The target is a Nephrocystin 3-like N-terminal domain-containing protein from Eubacteriales: MSDFARGIQFFLGANSASGFSSLYDQWVDQAKMQAFYTIKGGAGCGKSTLMRRVADDMEKAGYSVEYICCSGDPDSLDGVYFPEKGAALMDGTSPHVMDPAYTGATGHYVDLGAGYDRTALFAMREEIVAATQAYRACYPEAYRCIRGAVESRRRGSTPLHTEETLAKAEKRASGILARELKTTRTQPGKRIPRFLGGPTCLGRVLLEDTVSALCERGYEIRDDCALSGFLLHALERKFLAGGYDVIACLCPEQPDRLEHLLIPEKSLAFVTGPMKKKQGFRTIRTESLVEQSAWQEGRSFLRLSNRVAEELMAEGMSHLARAKACHDVLEELYHPHVDFSYGEEQTEKILEEVRSLPDQKR

The starting design is a 78-residue minibinder: MTEEEKKEERAFELIKQIVVLAAEVPKGYIIIDIILDEYGKHPGGNVNLKLYEKAYEIAKEENPELAEKIKQLIEVTK

Here is the predicted structure of the unmutated complex.
Amino acid sequence: MSDFARGIQFFLGANSASGFSSLYDQWVDQAKMQAFYTIKGGAGCGKSTLMRRVADDMEKAGYSVEYICCSGDPDSLDGVYFPEKGAALMDGTSPHVMDPAYTGATGHYVDLGAGYDRTALFAMREEIVAATQAYRACYPEAYRCIRGAVESRRRGSTPLHTEETLAKAEKRASGILARELKTTRTQPGKRIPRFLGGPTCLGRVLLEDTVSALCERGYEIRDDCALSGFLLHALERKFLAGGYDVIACLCPEQPDRLEHLLIPEKSLAFVTGPMKKKQGFRTIRTESLVEQSAWQEGRSFLRLSNRVAEELMAEGMSHLARAKACHDVLEELYHPHVDFSYGEEQTEKILEEVRSLPDQKR
Amino acid sequence: MTEEEKKEERAFELIKQIVVLAAEVPKGYIIIDIILDEYGKHPGGNVNLKLYEKAYEIAKEENPELAEKIKQLIEVTK
């Protein structure tokens, strides 16, 4: 099991058809936090290392940790949250720039850039500017490819979304709810938005270990027909109204759409596949919901459109991989000129502060 | 790699480029519908070049680069 697969992991950023999409403002309620650290600093300054060290210490002490993976590099952290302490640390740099809401009271800046050898870095400024520009230039190309993929899939699938098809999807959702939602409450559940994966520099990621950690069973939706969103929205509405908290896993490429639902209280997941870990999961193939005449008329168009979308998505991710490679060059330029003892000192200070916070019951 | 396989690979590469460019313009969905439907029928039949030329005429009004890619697709397909 890799380091990034430990515990409960999510993304809060996505590389979408519209560019970088962010859920960071919906992560934690800062008004209820005892500490919220916003970490600043550029390449090589050790933001992810600091967060990982604090999280490791808290896990060893028996506290729960939610890990937020970096959408640009899934092996890196962009955040860690300790619910029993009401404390969180966040990489507050671009593209998810954030200031603490209650500065000084509970919100704190952590400037790891103070560890830079500015004289040495200034001497290299032409290389740093060039490497930064090269890295940044990859993202518009990635987003154009992702947008093309999304549009290709939309065009090929839309003819299948007839009134009969959508009625079948609704009926299937009702059948699932009859089986899975037998007990309801009057107070609605909370909707917790996250990303459970997306296109990355390492290819498409689905955080299946998070699914396994929260849910013992569920449904895998194999969705060549772009119908999973209709099914999932119907399910989400009813589970929320029935009083269950729902982790609403949004589609990274189109974040206004659902891609997965996790309902931890019921140990139940709905995952748009393919999944590698299928134990306890039933498979729903969305072509089974399509009106027969629409399927016969549209299946060739759908298959080609999906192939085009898959290849454009792969091309988009190749641009993300180039972005990562360019960023690694930038990291190499910075690394010899960072005083890491400063970062270690900041890490120890934060550890002591978080340890000293009173435990929050519940 | 055969000459026919090279043409098919070039055609598919052009189609991907056309979809990327068409996704950025207002009438691009019409172009995508035309091109993908006709290309999907290609393996067992004749592509209707009049439809590709209709897509080209729409593209000329929207984006010169898109129109150029459709023109190249028409040439490869002949």

The site spans two helical stretches of the target, R144 to R155 and S300 to E315, where hydrophobic F301, L304, V308 and L312 lie among arginines and glutamates. The binder meets it with helices 1 and 2. Below, three-digit residue numbers belong to the target and shorter ones to the binder.

All structures here are computed, and the effects on binding are predicted from them rather than measured. Each step mutates the reference, the best design so far.

Q: True or false: I32N with D33M would cost the binder some binding.

A: True, much of the predicted binding is lost. On helix 2 of the reference, I32 rests against target E151 and R155, while D33 forms a salt bridge with R155. The variant cannot be placed reliably, perhaps because it gives up both hydrophobic packing and charge pairing around that arginine.

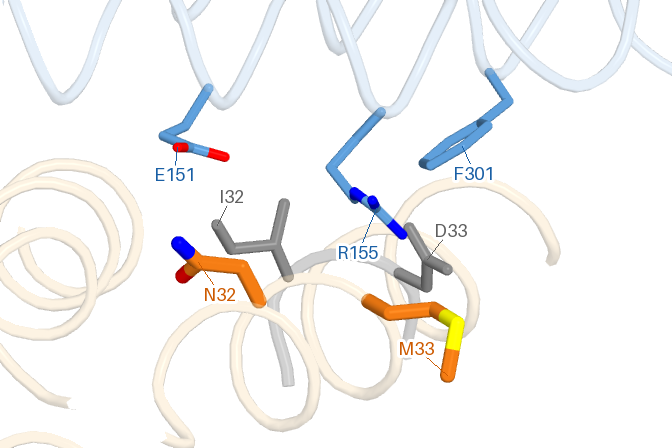
I32N and D33M, with old side chains gray, new ones orange, and target E151, R155 and F301 blue. Each close-up shows one of several predicted models, with close polar atoms joined by dashes; a bond that most other predictions lack is treated as absent in the text.

Q: What is the net effect of F12G, A23Y and I32K?

A: A large predicted loss, with no dependable binding arrangement. Glycine removes the helix 1 ring that lies against target R307, V308 and E311. Tyrosine may crowd R147 and E151, which A23 touches, and lysine brings positive charge toward R155. Any of these could be responsible.

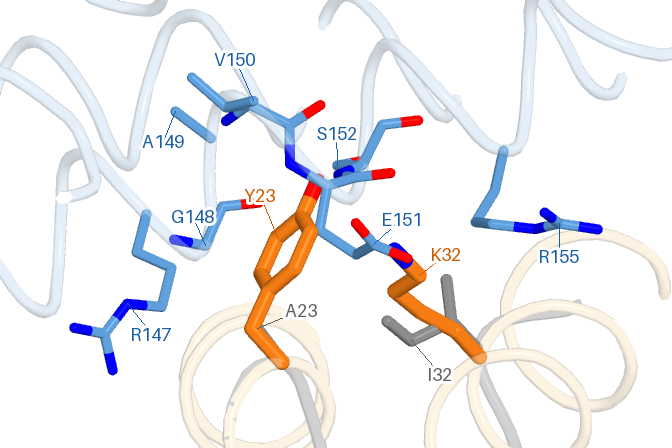
A23Y and I32K overlaid on the reference pose, near target R147, E151 and R155.

Q: Do I32G and D33E render the binder less effective?

A: Yes, far less effective in the prediction, and its position becomes uncertain. Glutamate preserves the charge that pairs with target R155, but with a longer reach, while glycine removes the side chain next door. Keeping the charge is apparently not enough.

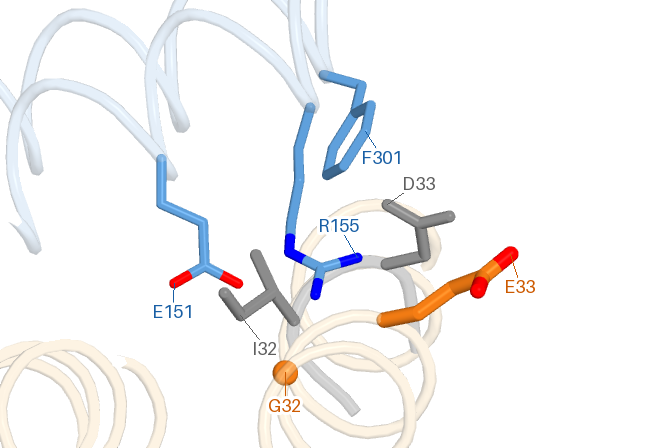
I32G and D33E beside target E151, R155 and F301.

Q: Do T2S and K16D weaken the interaction?

A: Yes, the modelled interaction weakens sharply, leaving no trustworthy complex. T2 sits in a loop without lasting target contact, whereas K16 on helix 1 pairs with target E311 and leans on L312. The charge reversal is the likelier cause, since aspartate would face an acidic patch.

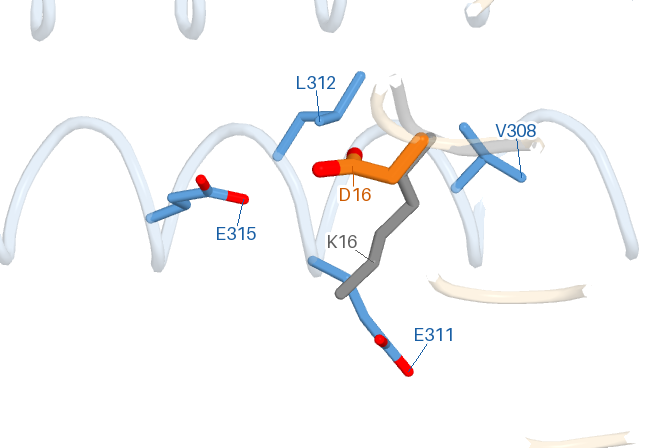
K16D overlaid on the reference pose, near target E311, L312 and E315.

Q: True or false: K16S with V20N would cost some binding.

A: True, and the predicted cost is large. Serine cannot form the salt bridge to target E311, and asparagine puts a polar amide where helix 1's V20 meets R144 and L312. With no reliable structure for the variant, both explanations remain inferences.

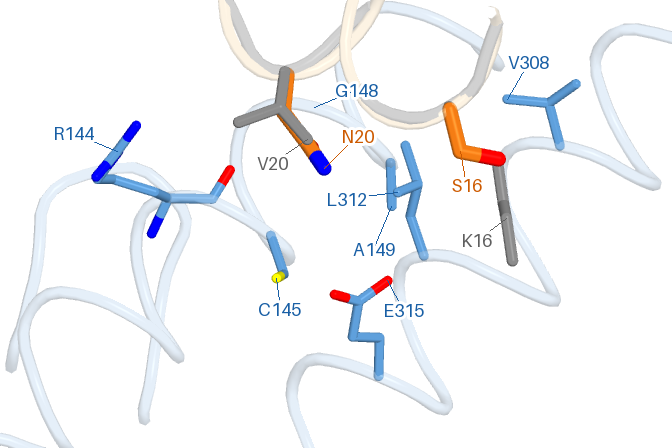
K16S and V20N overlaid on the reference pose, near target R144, L312 and E315.

Q: What is the net effect of V20A and L21Y?

A: Essentially none is predicted, so the reference stays. Alanine keeps the contact with target R144 but no longer reaches L312. Its helix 1 neighbour, which only grazes R144 as leucine, settles against it as tyrosine. The changes may offset each other, or both may matter little.

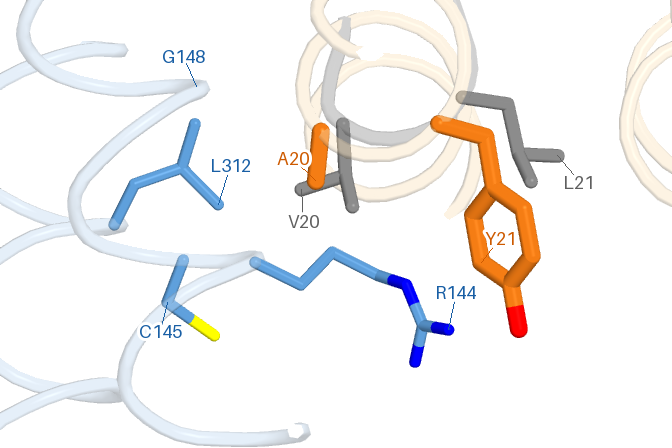
V20A and L21Y beside target R144 and L312.

Q: Do A23F, I34L and G40E make the binder less effective?

A: Yes, predicted binding falls steeply, and no clear docking emerges. Phenylalanine may be too bulky for A23's place against target R147 and E151. On helix 2, glutamate adds charge where G40 skims hydrophobic L304, while I34 has no persistent contact. Their separate effects are unknown.

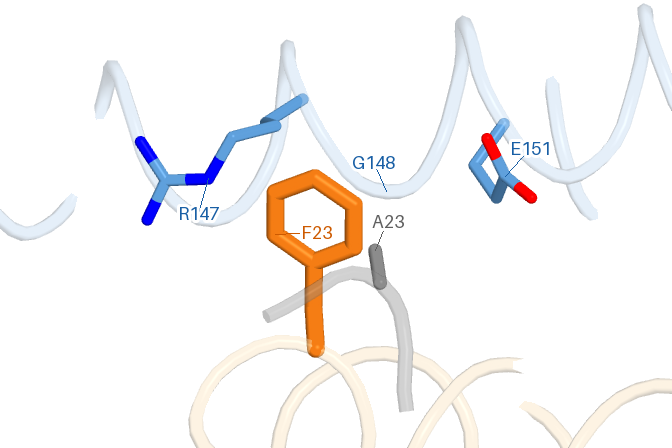
A23F beside target R147, G148 and E151.

Q: Do K16D and V20N weaken the interaction?

A: Yes, the computed interaction is much weaker, and its geometry uncertain. An acid replaces the lysine paired with target E311, and a polar group replaces the valine against L312. Both mutations have appeared in earlier losses, but neither has been tried alone.

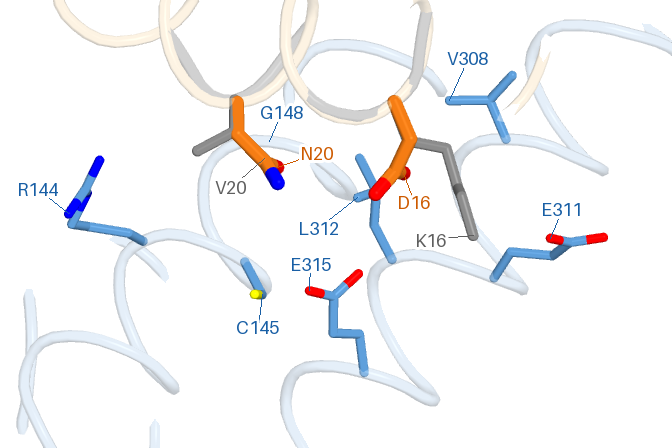
K16D and V20N overlaid on the reference pose, near target R144, E311 and L312.

Q: True or false: I15T with Y39F would cost some binding.

A: True, the expected loss is large. Position 39 on helix 2 still touches target L304, but position 15 on helix 1 loses its faint contact with V308. Elsewhere, V19 parts from V308 and L36 from L304. Looser hydrophobic packing may outweigh any relief as binder E13 separates from like-charged E315.

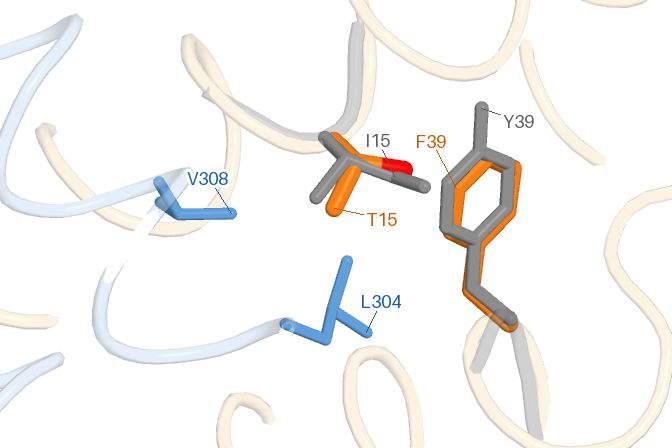
I15T and Y39F beside target L304 and V308.

Q: What is the net effect of E4K and P26E?

A: A net gain in predicted binding, making this the new reference. Neither position 4 on helix 1 nor position 26 in a loop holds a steady target contact, before or after. The contacts do not explain this result.

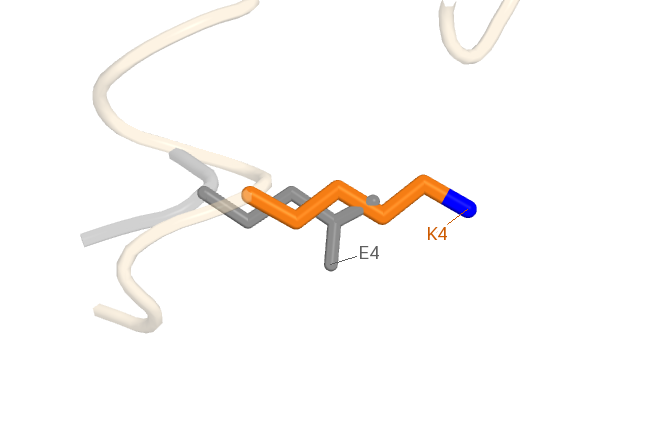
E4K, with no target residue close enough to be drawn.

Q: Do E8Q and G40A render the binder less effective?

A: No, it is predicted to be more effective, and both mutations carry forward. Position 8 on helix 1 remains without a stable contact. Alanine 40 nestles against target S300 and L304, which glycine only brushes. Its methyl group plausibly fills a small gap, and alanine also favours helices, though E8Q may contribute.

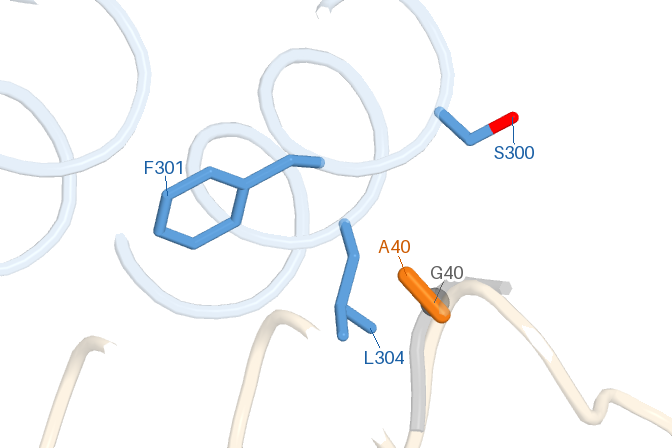
G40A beside target S300, F301 and L304.

Q: Do K16L and V19E weaken the interaction?

A: Yes, severely in the prediction, which yields no convincing complex. In this reference, K16 forms salt bridges with target E311 and E315, which leucine cannot do. V19 on helix 1 sits against G148, V308 and L312, a nonpolar patch where burying glutamate is probably costly.

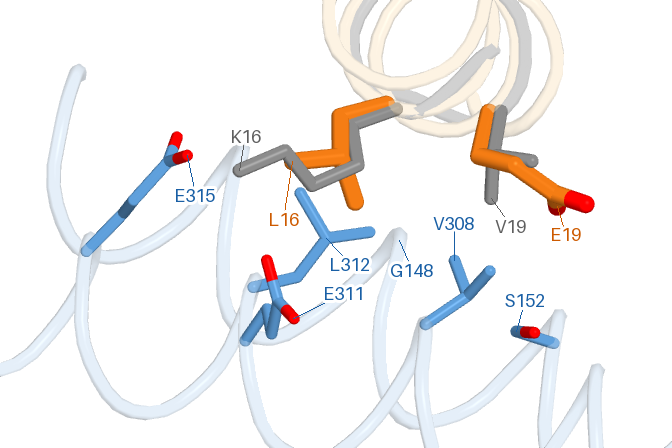
K16L and V19E overlaid on the reference pose, near target G148, V308, E311 and E315.

Q: True or false: F12L with A23R would cost some binding.

A: True, computed binding drops greatly, and the binder's placement is unresolved. Leucine may cover target R307, V308 and E311 less well than the aromatic ring does. Arginine adds bulk and like charge beside R147, consistent with the suspected crowding by tyrosine and phenylalanine at position 23.

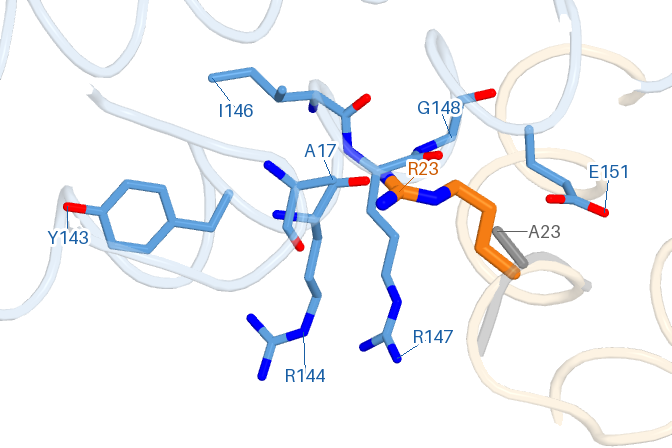
A23R overlaid on the reference pose, near target R144, R147 and E151.

Q: What is the net effect of I32V and L36F?

A: A net loss in predicted binding, though milder than the earlier ones. Valine keeps target R155 but lets go of E151. On helix 2, phenylalanine retains L36's contacts with F301, L304 and S305 and adds S152 and V308. Binder A23 also gains a backbone hydrogen bond to R147, and D37 meets F301. More contact does not necessarily mean a better fit.

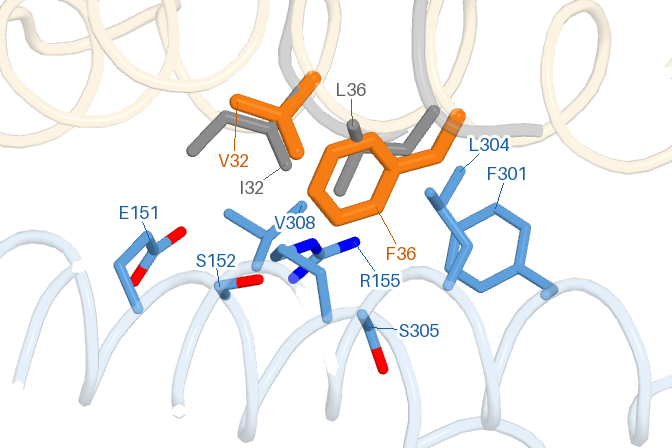
I32V and L36F beside target E151, R155, F301 and V308.

Q: Do V20M and E24D make the binder less effective?

A: No, it is predicted to be about equally effective, and the reference stays. Methionine adds target C145 to valine's contacts, while the helix 1 acid switches its salt bridge from R144 to R147. V19 gains S152 and E13 moves clear of E315, but K16 loses L312 and E315. These shifts may roughly cancel.

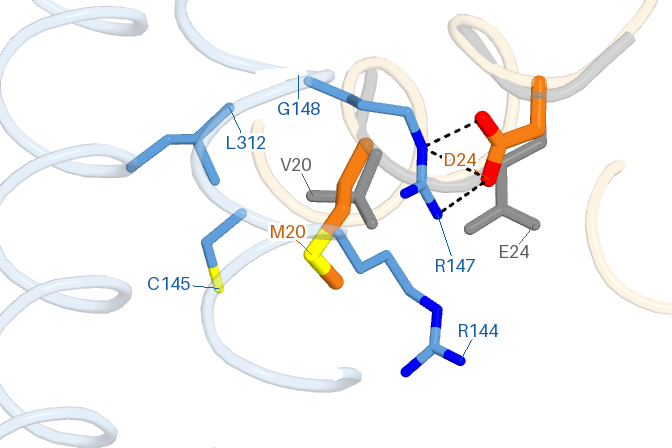
V20M and E24D beside target R144, C145, R147 and L312.

Q: Do E9K, D37M and Y39R weaken the interaction?

A: No, the modelled interaction tightens, and this becomes the reference. On helix 2, methionine lies against target F301, which D37 hardly reaches, and arginine preserves tyrosine's contact with L304. Position 9 on helix 1 has no regular contact either way. A nonpolar partner for F301 is a plausible explanation, but this step does not isolate it.

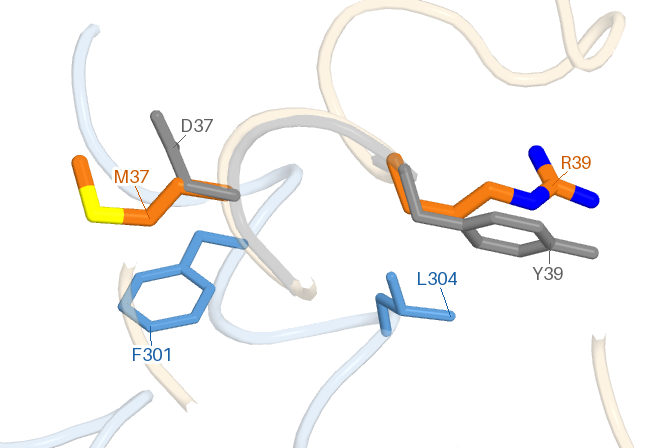
D37M and Y39R beside target F301 and L304.

Q: True or false: K16H, E24D and D33V would cost some binding.

A: True, the predicted loss is large, with no well-defined complex. All three alter salt-bridging residues: K16 pairs with target E311 and E315, E24 now with R144 and R147, and D33 with R155. Because E24D is tolerated alongside V20M, suspicion falls on mostly neutral histidine and uncharged valine.

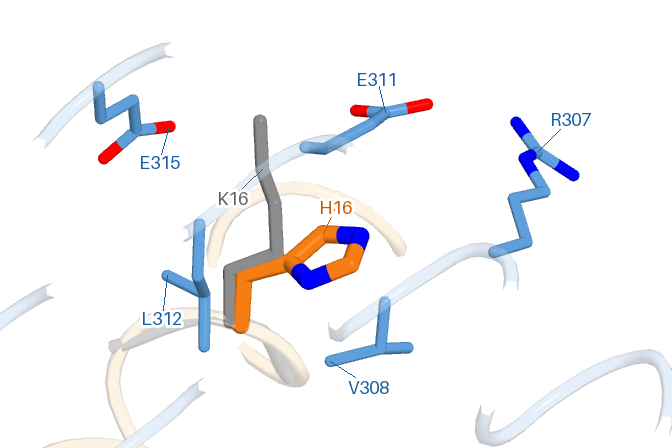
K16H overlaid on the reference pose, near target E311, L312 and E315.

The best design overall carries E4K, E8Q, E9K, P26E, D37M, Y39R and G40A: MTEKEKKQKRAFELIKQIVVLAAEVEKGYIIIDIILMERAKHPGGNVNLKLYEKAYEIAKEENPELAEKIKQLIEVTK

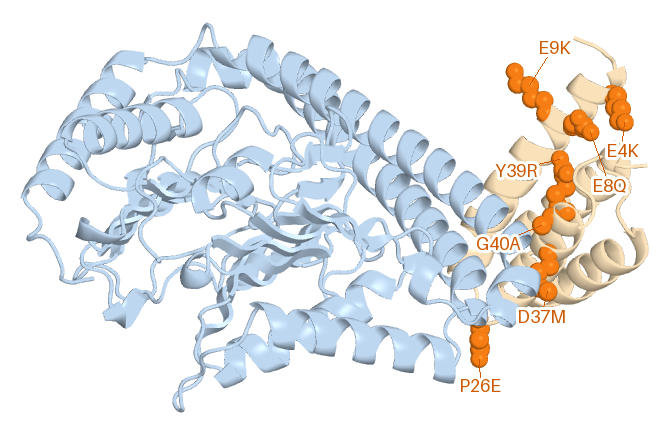
The final complex, with the target pale blue, the binder pale orange and side chains changed from the start as orange spheres.

This design is predicted to bind far better than the start, through a confidently modelled interface. The predictions favour a hydrophobic centre, with binder F12 and V19 around target V308, I32 against E151 and R155, and L36 against F301 and L304. Methionine at 37 and alanine at 40 extend that packing, although each arrives with other mutations. Around the centre, they favour complementary charges: lysine at 16 for E311 and E315, an acid at 24 for R144 or R147, and aspartate at 33 for R155.

Position 20 accepts alanine or methionine in the combinations tried, while position 23 seems best kept small. Since every step combines mutations, the warnings are inferences too. The predictions favour designs that avoid replacing K16 or F12, putting charge at 19, adding bulk at 23 or 36, or disturbing I32 and D33 where they meet target R155.